# Mutating a minibinder against a bacterial peptidase A2 domain-containing protein

Target sequence: MKFKYSQYPTPDGASLYRPSIPITFQNGSKSITVEALIDSGADFTVLPIEIAGVLGIKLNIKNKESFQGAGGNPFNVYPSPTKLEHILRQDGFRPINWKANVYFAESQPMILLGNKGFLDQFEIRLRGKQREIEIVR

Starting binder: GKPTITIDFDASPEAYKKEVIDLASAILDGGDVKVVAKNNNGKESKEDVYELIESYLKYFDITDEEIKEIIEIIRKN

Computed backbone of the complex, before any changes:
């Protein structure tokens, strides 16, 4: 599967490009498709806590952990209580499904695909000059 | 002694949500806690703040009855 980098504007009016892919998260009959950043600097997949609400996932208040954000400022996270279904789709390809635990972040809006539960599932090539992502199982 | 949890409603929702989580955890463990609620600036209505807290607690595996109990403890201070 090949994806293009996602374009986003900066305050200067220039465009920047990030290796983001569309990914579907599913819990039973509830699902959401989001643009998620491939982040080799993240140890785990991280979703905003609002996504837990959309998926009908209840979090355990006693399982609070602290992750370090950019600049060293900590933020609270809560592990998914069970492995969460991930679905990677592209027209012309058979969908790829896998289950992995994720963390839901308090007050952190980024959707990150990290090392454990994503990067350890695939061979991934980031072609920065072509702004292309290749995902090989 | 009796632990004190301060909830500063003059702070941002991000800041006092952490304090609310600490309170909820203590109450659910059967702890007897002293709550101090700060709203010195009066910038938000208490009803709006209670609604924000209730909606935030619904992300967690906490019953509606337990959420009402937590909110009532906050209201009394």
């Amino acid at each position: 599967m090949k994806f293009k980098y996602s374009q986003y504007p900066t305050p200067d009016g220039a465009s920047l490009y990030r290796p983001s892919i569309p990914i579907t998260f599913q819990n039973g009959s509830k699902s959401i498709t989001v643009e998620a950043l491939i982040d080799s600097g993240a140890d785990f997949t991280v979703l905003p806590i609002e996504i837990a609400g959309v998926l009908g996932i209840k979090l355990n208040i006693k399982n609070k952990e602290s992750f370090q954000g950019a600049g060293g400022n900590p933020f609270n996270v809560y592990p998914s209580p069970t492995k969460l279904e991930h679905i990677l789709r592209q027209d012309g390809f058979r969908p790829i499904n896998w289950k992995a635990n994720v963390y839901f972040a308090e007050s952190q809006p980024m959707i990150l695909l990290g090392n454990k539960g994503f990067l350890d599932q695939f061979e991934i090539r980031l072609r920065g000059k072509q702004r292309e992502i290749e995902i090989v199982r | 002694g009796k632990p004190t949890i301060t909830i500063d409603f003059d702070a941002s929702p991000e800041a006092y949500k952490k304090e609310v989580i600490d309170l909820a955890s203590a109450i659910l463990d059967g702890g007897d806690v002293k709550v101090v609620a700060k709203n010195n600036n009066g910038k938000e209505s208490k009803e709006d703040v209670y609604e924000l807290i209730e909606s935030y607690l619904k992300y967690f595996d906490i019953t509606d009855e337990e959420i009402k109990e937590i909110i009532e403890i906050i209201r009394k201070n």

All structures and binding outcomes here are computed, and none has been measured.

## A24F

What happens when A24, in the binder's first helix, becomes phenylalanine?

Prediction: The mutant binds more weakly than the starting design. Alanine only grazes target I61, whereas the ring packs against it, and binder L28 reaches target K62. The added contacts do not explain the decline.

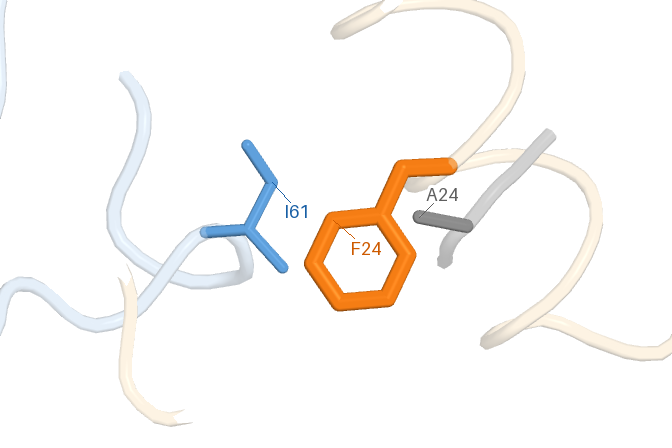
A24F beside target I61, with the old side chain gray, the new one orange and target residues blue. In every panel, a dashed line is a polar contact in that particular model; the text follows the consensus of the predictions, so the two can differ.

## E14L

How does leucine compare with glutamate at E14, in the same helix?

Prediction: The mutant scores about level with the starting design. Either side chain rests against target S107. Binder K17 gains a salt bridge to target E50, and binder K17 and I21 engage target E106 as binder Y56 lets go of it, so gains and losses may cancel.

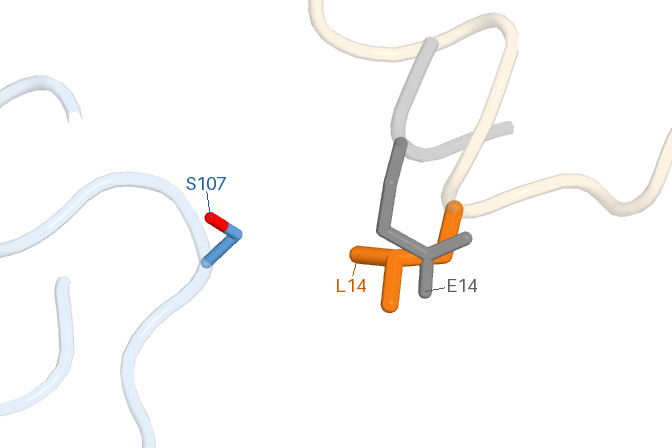
E14L beside target S107.

## Y59N+F60W

What follows from changing the aromatic pair where the binder's second helix runs into a loop?

Prediction: Binding is less likely, by the model. Tyrosine packs against target I49, E50 and G53 and makes a backbone hydrogen bond with target L59; asparagine keeps none of this. Tryptophan retains phenylalanine's contacts with target I49, L59, I61 and Y78. Losing tyrosine is the likelier cause, though neither mutation is tested alone.

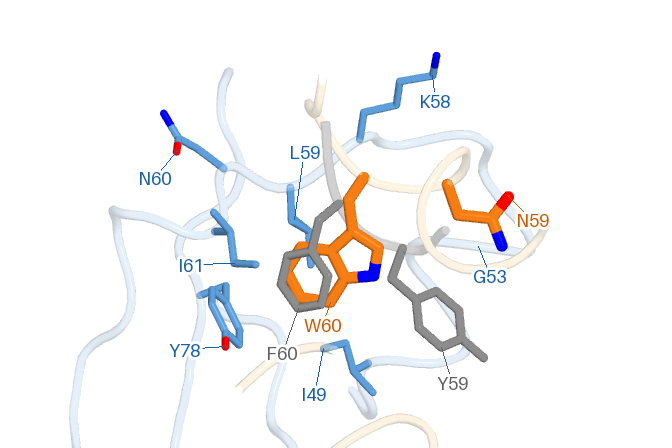
Y59N+F60W among target I49, G53, L59, I61 and Y78.

## E14Q+F60V+D61I

What if glutamine at binder position 14 accompanies two branched side chains in that loop?

Prediction: The combination is severely damaging. The binder can no longer be placed reliably, so its new contacts are unknown. Previously, binder E14 touched target S107, and binder D61 bonded backbone to backbone with target L59. Valine may be too small for the hydrophobic patch that binder F60 covered, but the three effects cannot be separated.

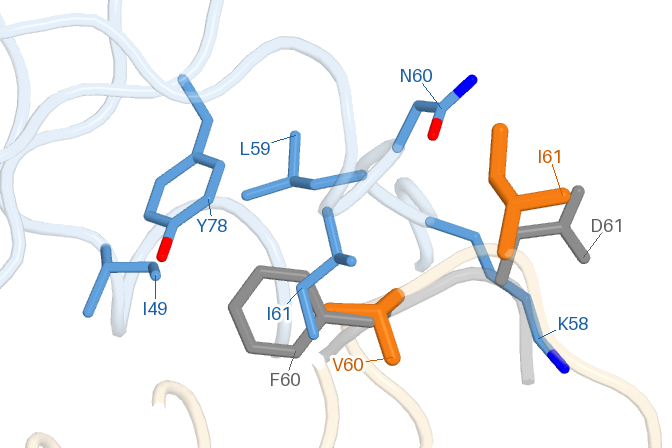
F60V and D61I near target I49, L59, I61 and Y78.

## K18E+I21T+E51S

How does the binder fare with two mutations in its first helix and one in its second?

Prediction: It binds more tightly, and this mutant becomes the working design. Threonine keeps isoleucine's packing on target I61 and adds hydrogen bonds to target K64 and Y78, suggesting that a hydroxyl suits this edge of the hydrophobic patch. Binder position 18 touches the target only lightly before and after, and position 51 makes no lasting contact. The credit belongs to the set.

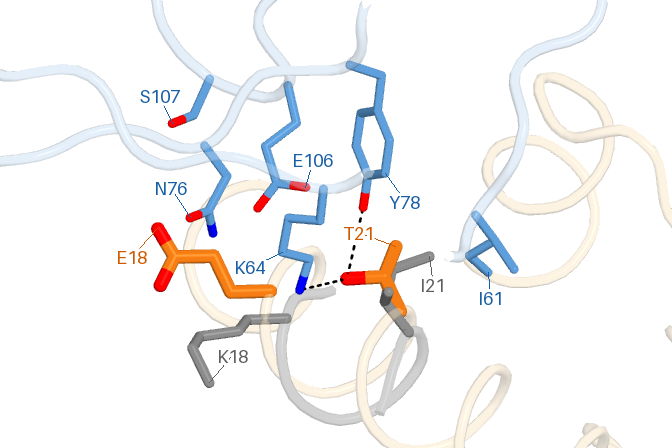
I21T and K18E near target I61, K64, N76, Y78 and E106.

## Y56F

Does the hydroxyl of Y56, in the binder's second helix, matter?

Prediction: Removing it is tolerated, with no clear gain, so tyrosine stays. In the working design, tyrosine packs against target I49 and E106 without a hydrogen bond, which may be why the hydroxyl is dispensable. Phenylalanine keeps the E106 contact.

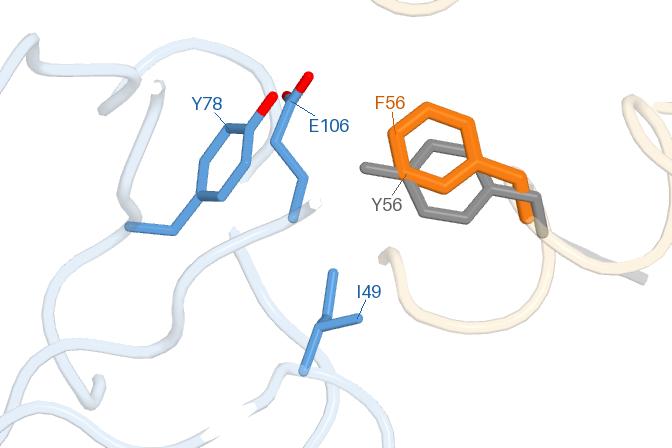
Y56F near target I49, Y78 and E106.

## K17G+Y59M

What do glycine in the binder's first helix and methionine in its second do?

Prediction: The mutant scores below the working design. Methionine preserves tyrosine's backbone bond to target L59 and its packing on I49 and G53, but misses E50. Binder position 17 only brushes target E106 either way, although glycine tends to destabilize helices. Binder T21 also loses its bond to target K64. Either mutation could be responsible.

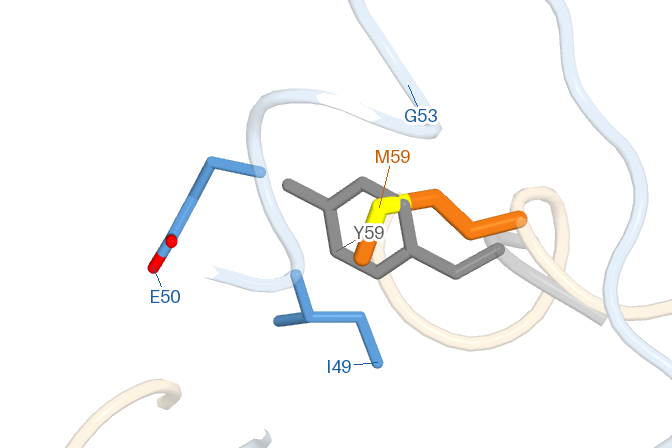
Y59M beside target I49, E50 and G53.

## A24S

How does a small polar side chain do at binder position 24?

Prediction: Serine weakens binding. Like alanine, it scarcely reaches target I61, while binder Y56 loses contact with target I49. Since phenylalanine also scores lower here, the position seems to prefer a small, nonpolar, helix-favoring residue.

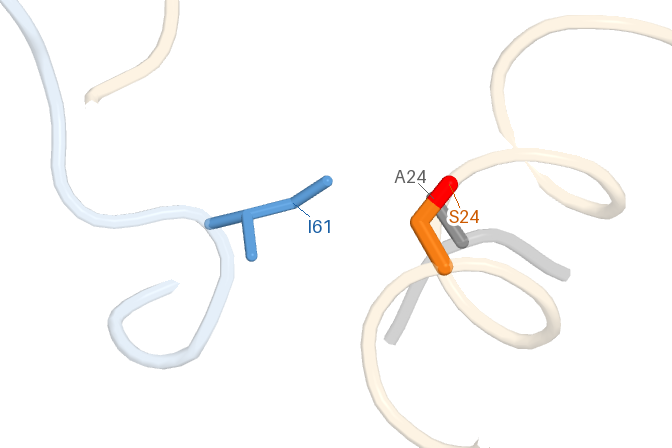
A24S beside target I61.

## Y56H

What does histidine do in place of binder Y56?

Prediction: The mutation is advantageous and joins the working design. Histidine gives up packing on target I49 but stays against E106 and hydrogen-bonds to it. Binder T21 trades its bond to target K64 for one to E106, and binder E18 settles against target N76 and E106. A compact, polar ring may meet this carboxylate better than tyrosine or phenylalanine does.

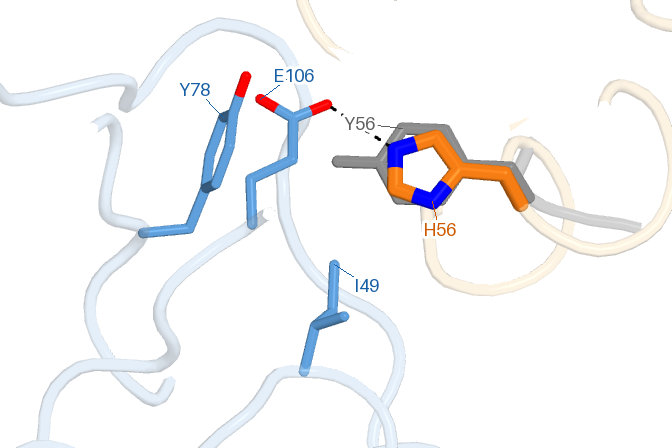
Y56H near target I49, Y78 and E106.

## D29L

What is the effect of leucine at D29, further along the binder's first helix?

Prediction: Binding is about as likely as before, and the working design stands. A salt bridge with target K62 gives way to packing against the same lysine, whose long hydrocarbon stem can plausibly accommodate a nonpolar partner.

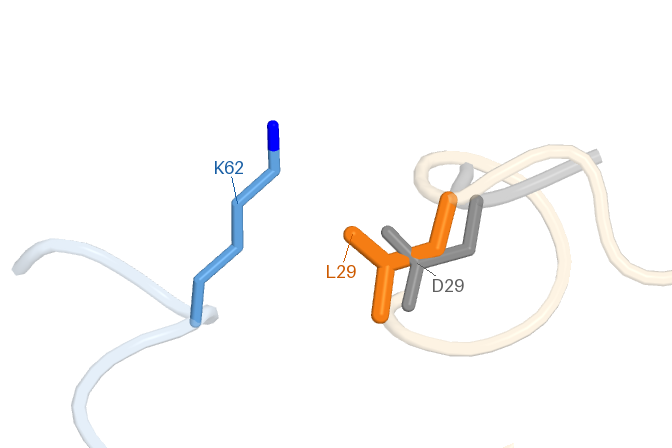
D29L beside target K62.

## D22T+D29W

What if two aspartates in the binder's first helix are replaced together?

Prediction: The pair is tolerated but offers no advantage, so it is not kept. Salt bridges to target K64 and K62 both disappear. Threonine only skims K64, while tryptophan lies against target I61 and K62, and binder K17 pairs with target E50. These new contacts may offset the losses.

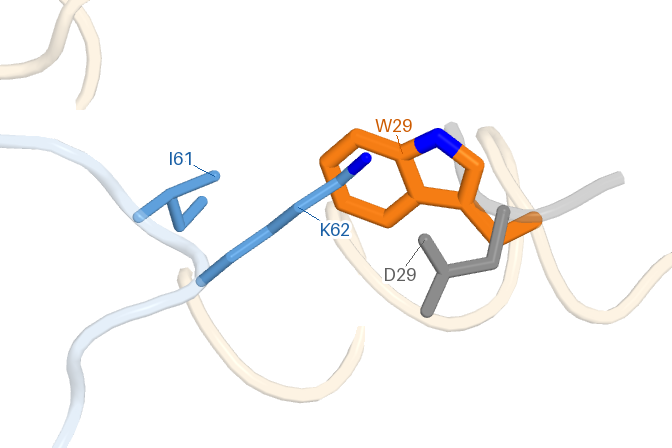
D29W beside target I61 and K62.

## P3E+A37I

What comes of mutating the binder's first and second strands?

Prediction: The mutant scores above the working design and replaces it. Neither position contacts the target consistently, before or after. Elsewhere, binder K17 bridges to target E50 and packs on E106, binder E14 approaches the similarly charged E50, and binder D29 loses its bridge to target K62. The contacts offer no direct explanation; a subtle change in the binder's fold is possible.

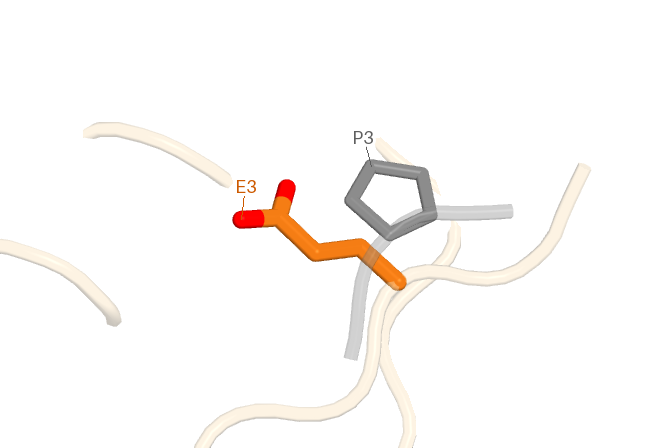
P3E, with the old binder laid onto the new pose and no target residue close enough to draw.

## I27V

Does shortening I27, in the binder's first helix, make a difference?

Prediction: The mutant scores about the same, and isoleucine stays. Neither side chain has a persistent target contact, and the binder apparently accommodates the missing carbon.

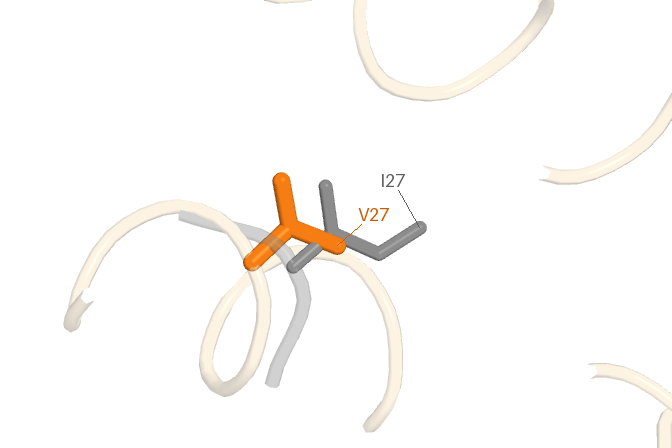
I27V, with no target residue close enough to draw.

## D8H+K17A+S25N

How does the binder respond to one mutation in its first strand and two in its first helix?

Prediction: It binds more weakly. Alanine loses lysine's salt bridge to target E50 and most of its contact with E106. Asparagine packs on target I61 and bonds to its backbone, where serine hardly touched, and binder position 8 stays off the interface. Losing a positive charge between two target glutamates is a plausible cause, though not an isolated one.

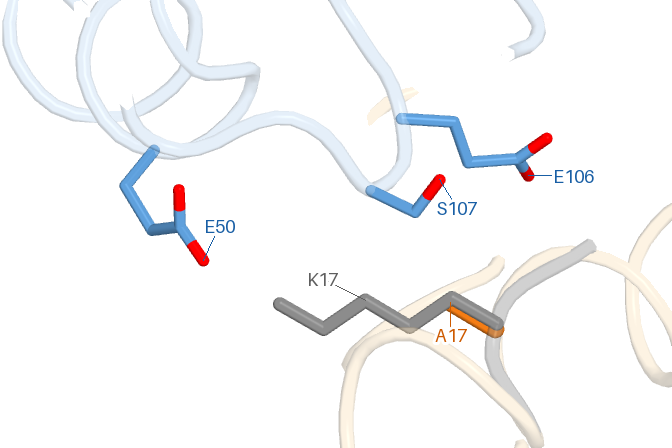
K17A near target E50, E106 and S107.

## E14L

What does leucine at binder position 14 do in the current working design?

Prediction: It is again neutral and is not adopted. Leucine removes the close approach of like charges at target E50, keeps the S107 contact and adds one with target P109. That repulsion apparently costs little.

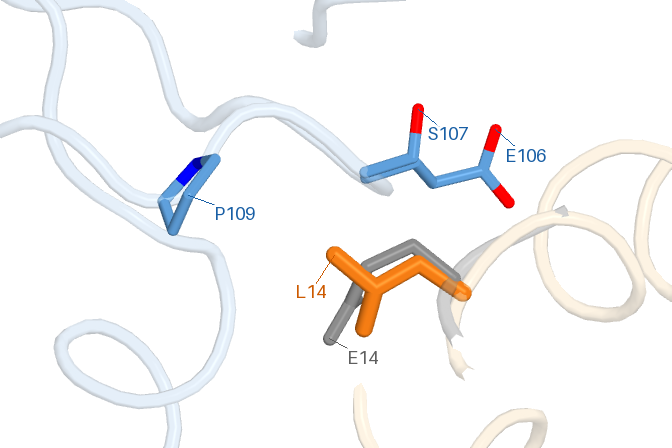
E14L near target E106, S107 and P109.

## I5V

What about valine at I5, in the binder's first strand?

Prediction: Binding is essentially unchanged, so isoleucine remains. Both residues suit a strand, and neither holds a contact with the target.

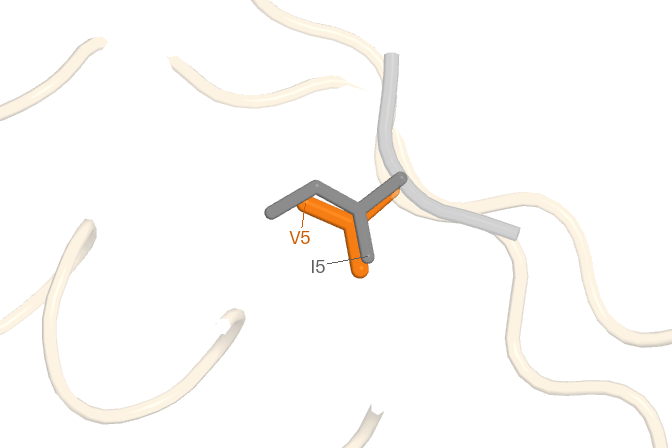
I5V, with no target residue close enough to draw.

## E18H+F60L

What happens with histidine in the binder's first helix and leucine in its loop?

Prediction: The mutant is far less likely to bind, by the model. Glutamate hydrogen-bonds to target S107 and the backbone of N76, while histidine only brushes N76 and E106. Leucine keeps target I61 but loses phenylalanine's contacts with I49, L59 and Y78. Two attachment points erode together, so neither mutation takes sole blame.

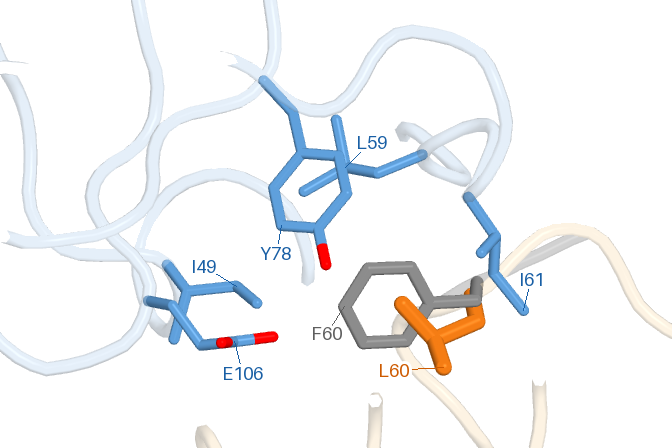
F60L near target I49, L59, I61 and Y78.

## What this target wants from a binder

The best design carries P3E+K18E+I21T+A37I+E51S+Y56H. It is predicted to bind far more tightly than the starting design, with a confidently modelled interface.

Final binder: GKETITIDFDASPEAYKEEVTDLASAILDGGDVKVVIKNNNGKESKEDVYSLIESHLKYFDITDEEIKEIIEIIRKN

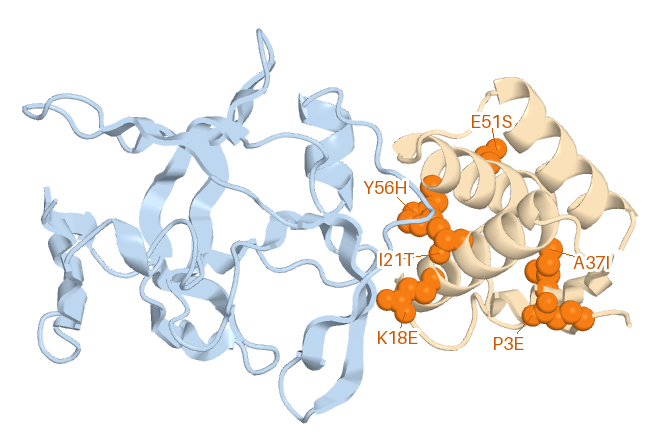
The final complex, with the target pale blue, the binder pale orange and side chains that differ from the start as orange spheres.

The predictions favor an aromatic pair, binder Y59 and F60, covering the target surface formed by I49, G53, L59, I61 and Y78. Backbone hydrogen bonds from binder K58, Y59 and D61 fasten this segment to target K58 and L59.

Beside that patch, they favor polar partners: binder H56 and T21 bonding to target E106, binder K17 pairing with target E50, and binder E18 bonding to target N76 and S107. Of these, only histidine's benefit is shown by a single mutation. Binder positions 14 and 29 accept either acidic or hydrophobic side chains.

The predictions argue against bulk or polarity at binder position 24. They also caution against shrinking binder Y59 or F60 or removing K17, although those mutations appear only in combinations. Extra contacts alone do not ensure tighter predicted binding.